Substitutions in an antibody Fv against the BAZ1A bromodomain

A tryptophan, the only one in the target, sits in a loop of the site studied here on the bromodomain of human BAZ1A (UniProt Q9NRL2). The binder is an antibody Fv with chains VH and VL. Every structure and binding effect described here is computed, not measured.

Target: GGVHELSAFEQLVVELVRHDDSWPFLKLVSKIQVPDYYDIIKKPIALNIIREKVNKCEYKLASEFIDDIELMFSNCFEYNPRNTSEAKAGTRLQAFFHIQAQKL

Starting binder: VH: QVQLVESGGGVVQPGRSLRLSCAASGFTFSSYAMHWVRQAPGKGLEWVAVISYEGSDKYSVDSVKGRFTISRDNSKNTLFLQMNSLRAEDTAVYYCARIPYYSRGTYFDPWGQGTTVTVSS VL: QSVLTQPPSVSAAPGQKVTISCSGSSSNIGNEYVSWYQQLPGTAPKLLIYENNKRPSGIPDRFSGSKSGTSTTLGITGLQTGDEADYYCATWDESLSGYVFGGGTKLTVL

Folding the sequences together gives this model.
């Protein structure tokens, strides 16, 4: 897209980053802190990377942007059991994302 | 019933080697990264090393890099620390420990009882 | 010197309360979960608090944790002689790429 579409992606990413439940998603997981993460999660993604891709105009379609955000949540749920703080934060942030994504 | 029991400590001269073992029971050992943490006499706790579930990824503190090797045998539910070129400053109680959650948790539960390594001439 | 700073000792009478502070930085406490460990004399450390303020099963509610900015505090109320121990805070440090522990605080129950 155009300038208006890029602005919409940026606004949505800013809203996600500002949300209280964004803390597990702000940056990539450290391999030293969690040595098995990248053996399980093959397509790592985080909000800082998505924001950089928006800034570099790397999303050609809104669906590509939405797919990266959904991948971020999918990775969280694949790696973290449902009763963990990370999975609970993911559930709440994803619900927030679905509401905000209606504006695209 | 979750237990970690270390063994293999002893008194050795500088420059010698020791191999520590940690026997695990009461949980699925192969599902957890495992750690070594040490405590010098009268001092605090120092993280030493971590090994991934399958043993393919290993990290250690700079002071032991090149001298200590963490390893595991999942078929025997056993964690190891091979300590080469031991120095006086390696004198400590060595604990094995588990981190029970995979994500950004930074807590160790449980800990073993520890095994004592004394390096002196 | 420890990356995380704790007072070397604290003391209080049975039945009283005490707090133990732990100070760090944005590379550790400021952006990472904190845990606390109790080490009774001659024994291994035992998990007391995780994820800043949560207690594992079997830890009584007179033990509490809190975090504000780059500092964390362990609170112990209703002190018992059996609480006499060393207490350690711990967290991940992003700039060092490693787990770090405080220097420890010796609690004496008088």
């Amino acid at each position: 897209g155009g300038v208006h579409e890029l602005s919409a992606f940026e606004q949505l990413v800013v809203e996600l980053v500002r949300h209280d439940d964004s803390w597990p998603f702000l940056k990539l997981v450290s391999k030293i802190q969690v040595p098995d993460y990248y053996d399980i999660i093959k397509k790592p993604i985080a909000l800082n990377i998505i924001r950089e891709k928006v800034n570099k105009c790397e999303y050609k379609l809104a669906s590509e942007f939405i797919d990266d955000i959904e991948l971020m949540f999918s990775n969280c749920f694949e790696y973290n059991p449902r009763n963990t703080s990370e999975a609970k934060a993911g559930t709440r942030l994803q619900a927030f994302f679905h509401i905000q994504a209606q504006k695209l | 019933q979750v237990q970690l029991v270390e063994s293999g400590g002893g008194v050795v001269q500088p420059g010698r080697s020791l191999r520590l073992s940690c026997a695990a029971s009461g949980f699925t050992f192969s599902s957890y990264a495992m750690h070594w943490v040490r405590q010098a006499p009268g001092k605090g706790l120092e993280w030493v090393a971590v090994i991934s579930y399958e043993g393919s990824d290993k990290y250690s503190v700079d002071s032991v890099k090149g001298r200590f090797t963490i390893s595991r045998d999942n078929s025997k539910n056993t964690l190891f620390l091979q300590m080469n070129s031991l120095r006086a400053e390696d004198t400590a109680v060595y604990y094995c420990a588990r981190i029970p959650y995979y994500s950004r948790g930074t807590y160790f539960d449980p800990w073993g009882q520890g095994t004592t390594v004394t390096v002196s001439s | 010197q420890s990356v995380l700073t704790q007072p070397p000792s604290v003391s209080a009478a049975p039945g009283q309360k005490v707090t133990i502070s732990c100070s760090g930085s944005s590379s550790n406490i400021g952006n990472e979960y904190v845990s606390w460990y109790q080490q009774l004399p001659g024994t291994a450390p035992k998990l007391l608090i995780y994820e800043n303020n949560k207690r594992p099963s079997g830890i009584p509610d007179r033990f509490s944790g809190s975090k504000s900015g780059t500092s964390t505090t362990l609170g112990i109320t209703g002190l018992q002689t059996g609480d006499e121990a060393d207490y350690y805070c711990a967290t991940w440090d992003e700039s060092l790429s490693g787990y770090v522990f405080g220097g420890g605080t010796k609690l004496t129950v008088l």

Numbering runs sequentially along each chain, not by an antibody scheme. Binder residues carry the label VH or VL. Each step modifies the template, meaning the best design so far, and is compared with it.

Step 1. How do tyrosine in place of VH Ile99 and aspartate in place of VL Glu94 change affinity for the target? Prediction: They probably lower it. VH Ile99, in CDR-H3, has no steady target contact, whereas tyrosine hydrogen-bonds to the backbone of target Gln33. In CDR-L3, the shorter aspartate keeps the salt bridge to target Lys27. These contacts do not explain the decline, and the template is unchanged.

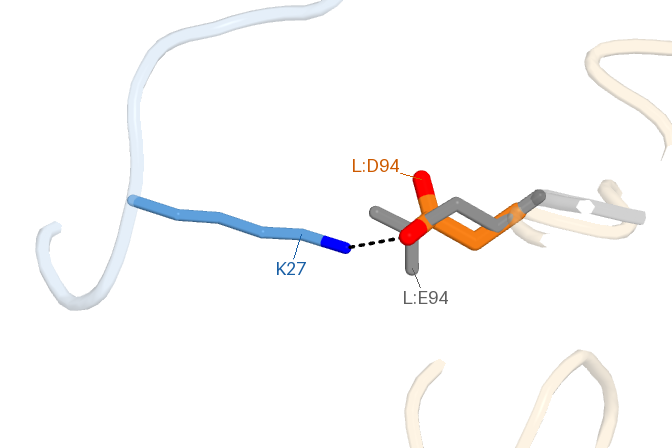
Aspartate in place of VL Glu94 beside target Lys27, with the old side chain gray, the new one orange and the target blue. In every panel, a dashed line is a polar contact in that particular model; the text counts only contacts that most of the models share.

Step 2. Is binding lower or higher with glutamine in place of VH Ile99 and aspartate in place of VL Glu94? Prediction: Much lower. The complex cannot be placed reliably, so its contacts are unknown. The hydrophobic isoleucine may help shape CDR-H3 without touching the target, but neither substitution is tested alone. Neither is kept.

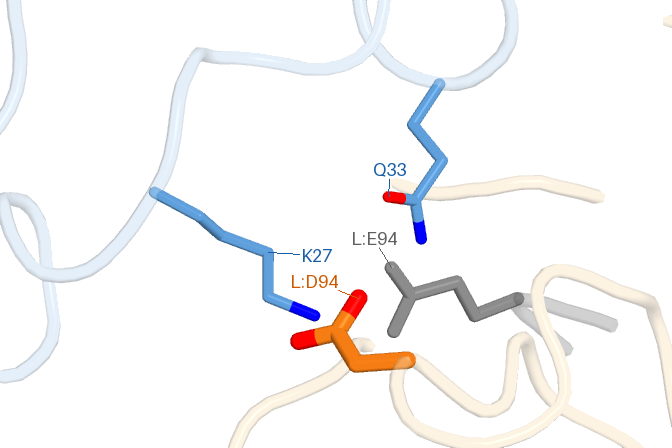
Aspartate in place of VL Glu94, with target Lys27 and Gln33.

Step 3. Is binding lost with lysine in place of VH Ser56 and aspartate in place of VL Glu94? Prediction: No, it is gained. In CDR-H2, serine only grazes target Asp39, while the long, positive lysine forms a salt bridge with it. This may offset repulsion between that helix residue and nearby VH Asp57. VL Asp94 still pairs with target Lys27. The credit belongs to the pair, and both enter the template.

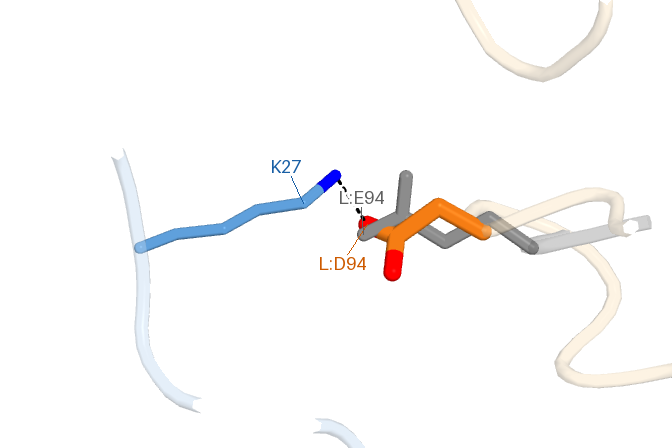
Aspartate in place of VL Glu94, with target Lys27.

Step 4. Do serine in place of VH Lys56 and leucine in place of VH Arg104 make this a weaker binder? Prediction: Yes, a weaker one. The salt bridge to target Asp39 disappears. In CDR-H3, the arginine lies near the like charge of target Lys27, but its backbone hydrogen-bonds to target Glu86. Leucine instead rests against that glutamate and makes a backbone hydrogen bond to target Gln33. Relief from repulsion apparently does not cover the losses, and the template stands.

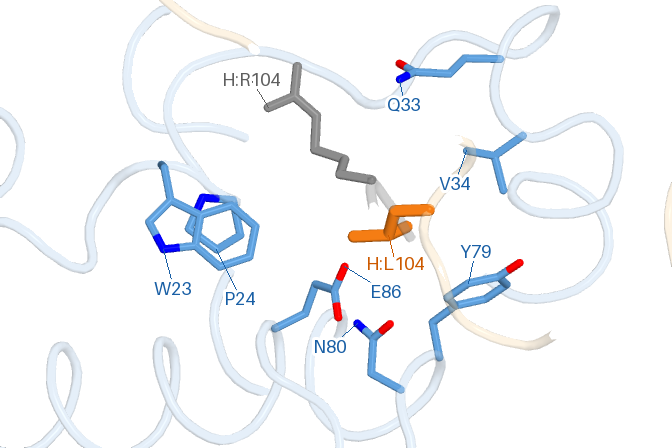
Leucine in place of VH Arg104, among target residues including Trp23, Gln33 and Glu86.

Step 5. How do serine in place of VH Lys56 and alanine in place of VH Ser103 rate as modifications to binding? Prediction: Neutral, most likely. The bridge to target Asp39 goes again. VH Ser103, in CDR-H3, lies against target Tyr79 and Glu86, whereas alanine only brushes the latter. New packing between VH Trp47 and target Ile32 may compensate. The lysine appears dispensable in this combination, but the template stays as it is.

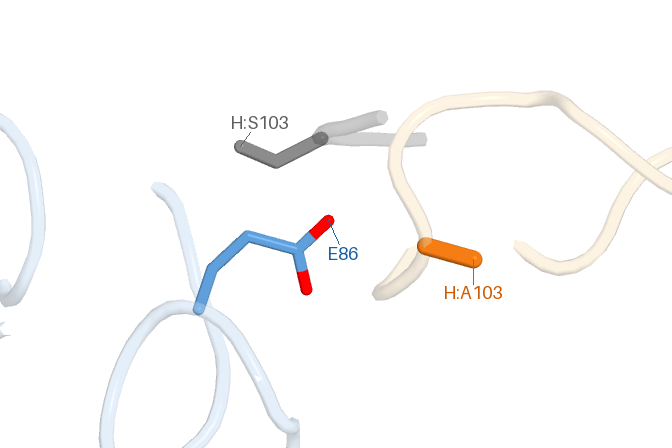
Alanine in place of VH Ser103 near target Glu86, with the old binder laid onto the new pose.

Step 6. Do tyrosine in place of VH Val50 and serine in place of VH Lys56 favour binding or disfavour it? Prediction: They disfavour it. The compact CDR-H2 valine sits against target Pro35. Tyrosine instead meets target Ile32 and hydrogen-bonds to the backbone of target Lys31. VH Ser52 also leaves the proline, and the bridge to target Asp39 is lost. The larger ring may disturb a close fit around the proline, though its effect is not isolated. Both substitutions are dropped.

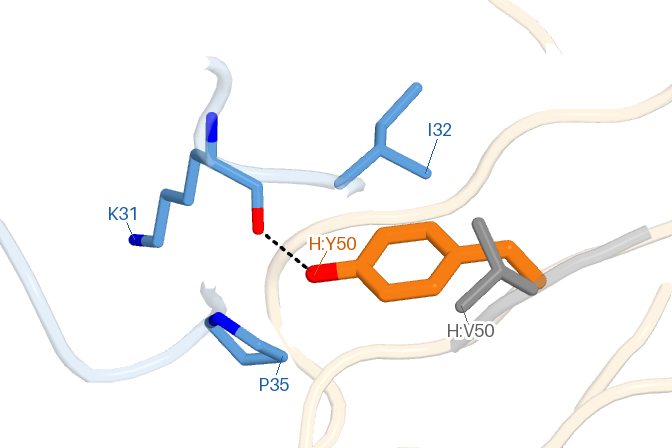
Tyrosine in place of VH Val50 near target Lys31, Ile32 and Pro35, with the old binder laid onto the new pose.

Step 7. How do serine in place of VH Lys56 and tyrosine in place of VL Glu51 change affinity? Prediction: They probably lower it. The CDR-L2 glutamate accepts a hydrogen bond from target Ser85, while tyrosine finds no lasting partner. The bridge to target Asp39 and the backbone bond from VH Arg104 to target Glu86 also go. These polar losses may account for the decline, and the template is retained.

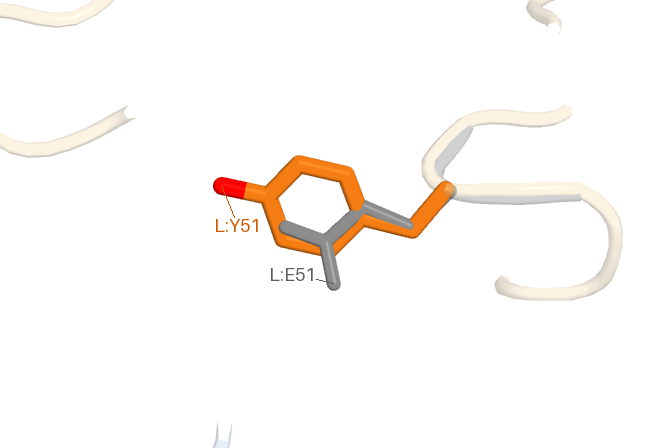
Tyrosine in place of VL Glu51, with the old binder laid onto the new pose and no target residue close enough to draw.

Step 8. Is binding lower or higher with serine in place of VH Lys56 and lysine in place of VH Ile99? Prediction: Much lower. The pair removes the salt-bridge partner of target Asp39 and puts a charge at the base of CDR-H3, where isoleucine makes no steady target contact. No dependable arrangement of the complex emerges, so the cause remains uncertain. Neither substitution carries forward.

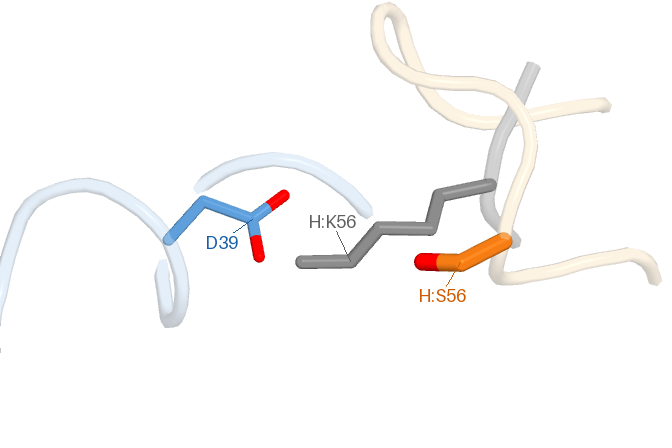
Serine in place of VH Lys56, with target Asp39.

Step 9. Is binding lost with alanine in place of VH Gly105, phenylalanine in place of VL Tyr33 and alanine in place of VL Ser35? Prediction: No, it is gained. In CDR-L1, phenylalanine keeps the aromatic contact with target Trp23 and also meets target Ser85, while VL position 35 stays out of contact. VH Ala105 only skims target Glu86, as glycine does, but may stiffen CDR-H3, where VH Ser103 gains a hydrogen bond to that glutamate. All three join the template, their separate shares unknown.

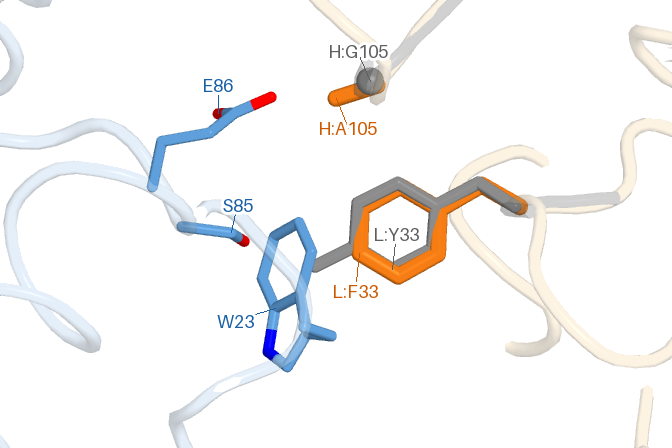
Phenylalanine in place of VL Tyr33 and alanine in place of VH Gly105, with target Trp23, Ser85 and Glu86.

Step 10. Is the binder weaker with serine in place of VH Glu54, lysine in place of VH Ile99, aspartate in place of VL Ser97 and alanine in place of VL Gly98? Prediction: Not weaker, just about equivalent. In CDR-L3, aspartate firms up a glancing contact with target Ile32 and hydrogen-bonds to target Ser30, while VL position 98 stays uninvolved. VH position 54, in CDR-H2, shifts its faint contact from target Asp36 to Asp39, and VH Lys99 grazes target Gln33 and Val34. VH Ser103 loses its hold on target Glu86, perhaps cancelling the gains. The template is unchanged.

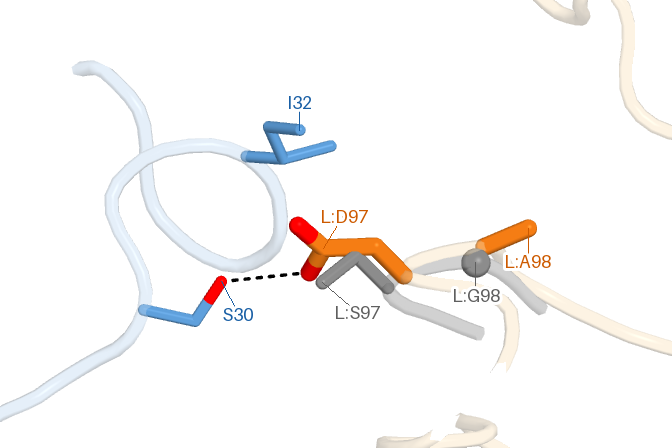
Aspartate in place of VL Ser97 and alanine in place of VL Gly98, with target Ser30 and Ile32.

Step 11. How do lysine in place of VH Ile99 and serine in place of VH Tyr101 rate as modifications to binding? Prediction: Harmful, most likely. Serine gives up the CDR-H3 tyrosine's packing against target Thr84, and lysine scarcely reaches target Gln33. VL Phe33 and VL Lys54 both lose contact with target Ser85, which may outweigh new hydrogen bonds to target Gln33 and Asp36. The pair is not kept.

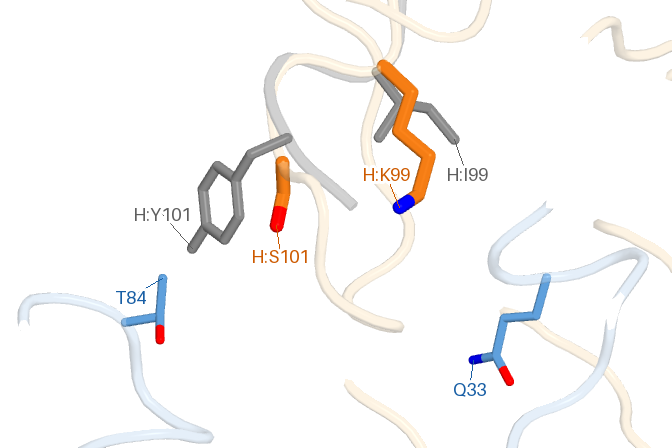
Serine in place of VH Tyr101 and lysine in place of VH Ile99, with target Gln33 and Thr84.

Step 12. Do serine in place of VL Ala35 and aspartate in place of VL Ser97 favour binding or disfavour it? Prediction: Neither, it seems. VL position 35 has no steady contact either way, and aspartate again engages target Ser30 and Ile32. Although other contacts also form, VH Ser103 and VH Arg104 lose hydrogen bonds to target Glu86, suggesting an even trade. The template stands.

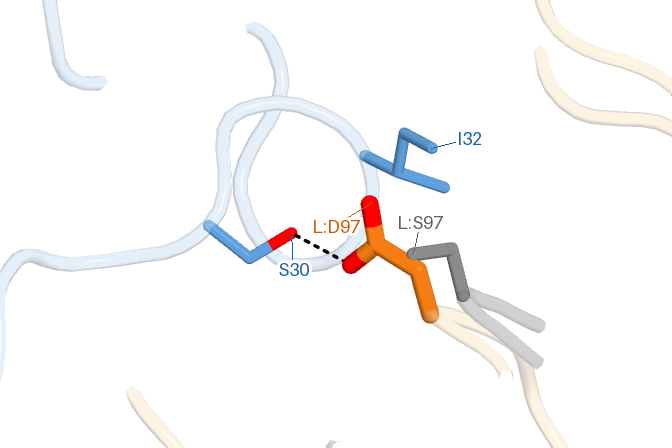
Aspartate in place of VL Ser97, with target Ser30 and Ile32.

Step 13. How do serine in place of VH Tyr101 and histidine in place of VL Glu32 change affinity? Prediction: They probably raise it. Serine gives up target Thr84 and only brushes target Tyr79, while histidine, in CDR-L1, loses the glutamate's hydrogen bond to target Gln33. CDR-H3 seems to resettle, however. It sheds hydrogen bonds to target Glu86 and Trp23, but VH Ser103 meets target Tyr37, VH Arg104 meets target Val29, and the VH Ala105 backbone bonds to target Gln33. Step 11 includes the same serine, so the accompanying substitution matters. Both enter the template.

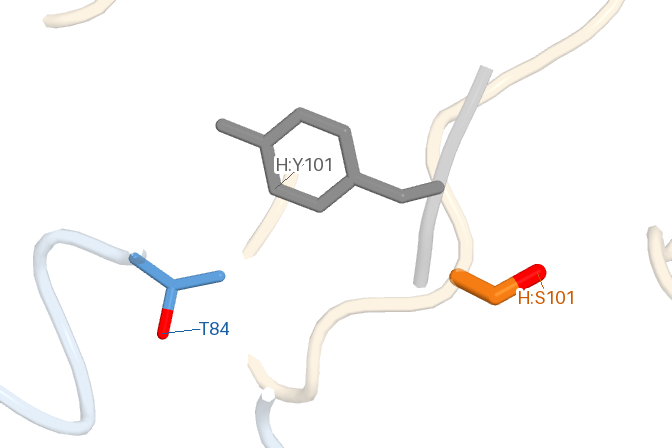
Serine in place of VH Tyr101, with target Thr84.

Step 14. Is binding lower or higher with tryptophan in place of VH Ser101? Prediction: Much lower. Where serine hardly reaches target Tyr79, tryptophan lies against target Tyr79, Asn80 and Pro81 and adds a backbone hydrogen bond to the tyrosine. Yet VH Arg104 leaves target Pro24, VH Ala105 loses its bond to target Gln33, and VL Asp94 loses its bridge to target Lys27. The bulky ring seems to make local contacts at the expense of the wider fit, and it is not kept.

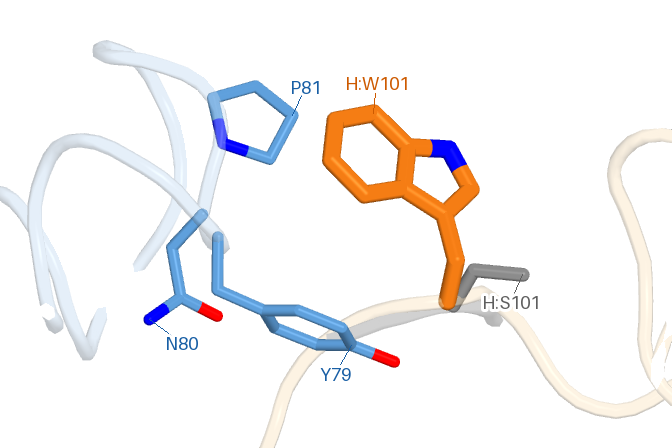
Tryptophan in place of VH Ser101, with target Tyr79, Asn80 and Pro81.

The best design is the template from step 13, predicted to bind far better than the start. It carries Lys56, Ser101 and Ala105 in VH, and His32, Phe33, Ala35 and Asp94 in VL.

Final binder: VH: QVQLVESGGGVVQPGRSLRLSCAASGFTFSSYAMHWVRQAPGKGLEWVAVISYEGKDKYSVDSVKGRFTISRDNSKNTLFLQMNSLRAEDTAVYYCARIPSYSRATYFDPWGQGTTVTVSS VL: QSVLTQPPSVSAAPGQKVTISCSGSSSNIGNHFVAWYQQLPGTAPKLLIYENNKRPSGIPDRFSGSKSGTSTTLGITGLQTGDEADYYCATWDDSLSGYVFGGGTKLTVL

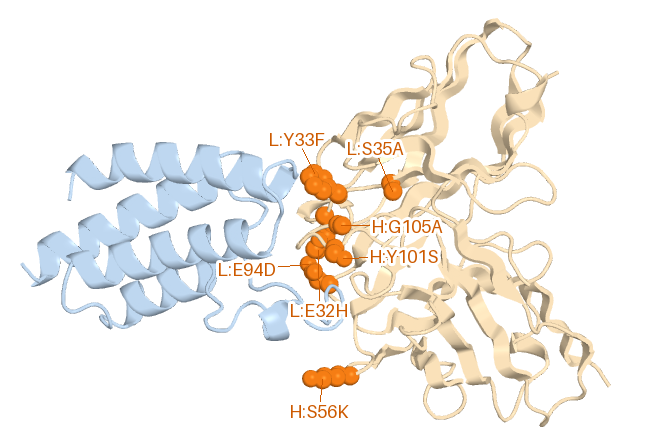
The whole final complex, with the target pale blue, the binder pale orange and the side chains that differ from the start as orange spheres.

The predictions favour compact side chains at VH positions 33, 50 and 52 around target Pro35. Aromatic rings cover neighbouring loop residues: VL Phe33 on target Trp23, and VH Tyr59 and VL Trp92 on target Ile32. Acidic VH Asp57 and VL Asp94 pair with target Lys31 and Lys27 respectively, while VL Glu51 and VL Lys54 hydrogen-bond to target Ser85. VH Lys56 belongs to a favoured pair, although its bridge to target Asp39 is not among the final contacts.

In CDR-H3, the predictions favour small residues at VH positions 101, 103 and 105 around the long VH Arg104, which spans target Trp23, Pro24, Val29 and Glu86. VH Ser103 hydrogen-bonds to target Asn80, and VH Tyr102 covers target Pro81 and Thr84. The clearest thing to avoid is tryptophan at VH position 101. Combined substitutions argue, less firmly, against tyrosine at VH position 50 or VL position 51, leucine at VH position 104, and replacing VH Ile99, which never accompanies a predicted gain.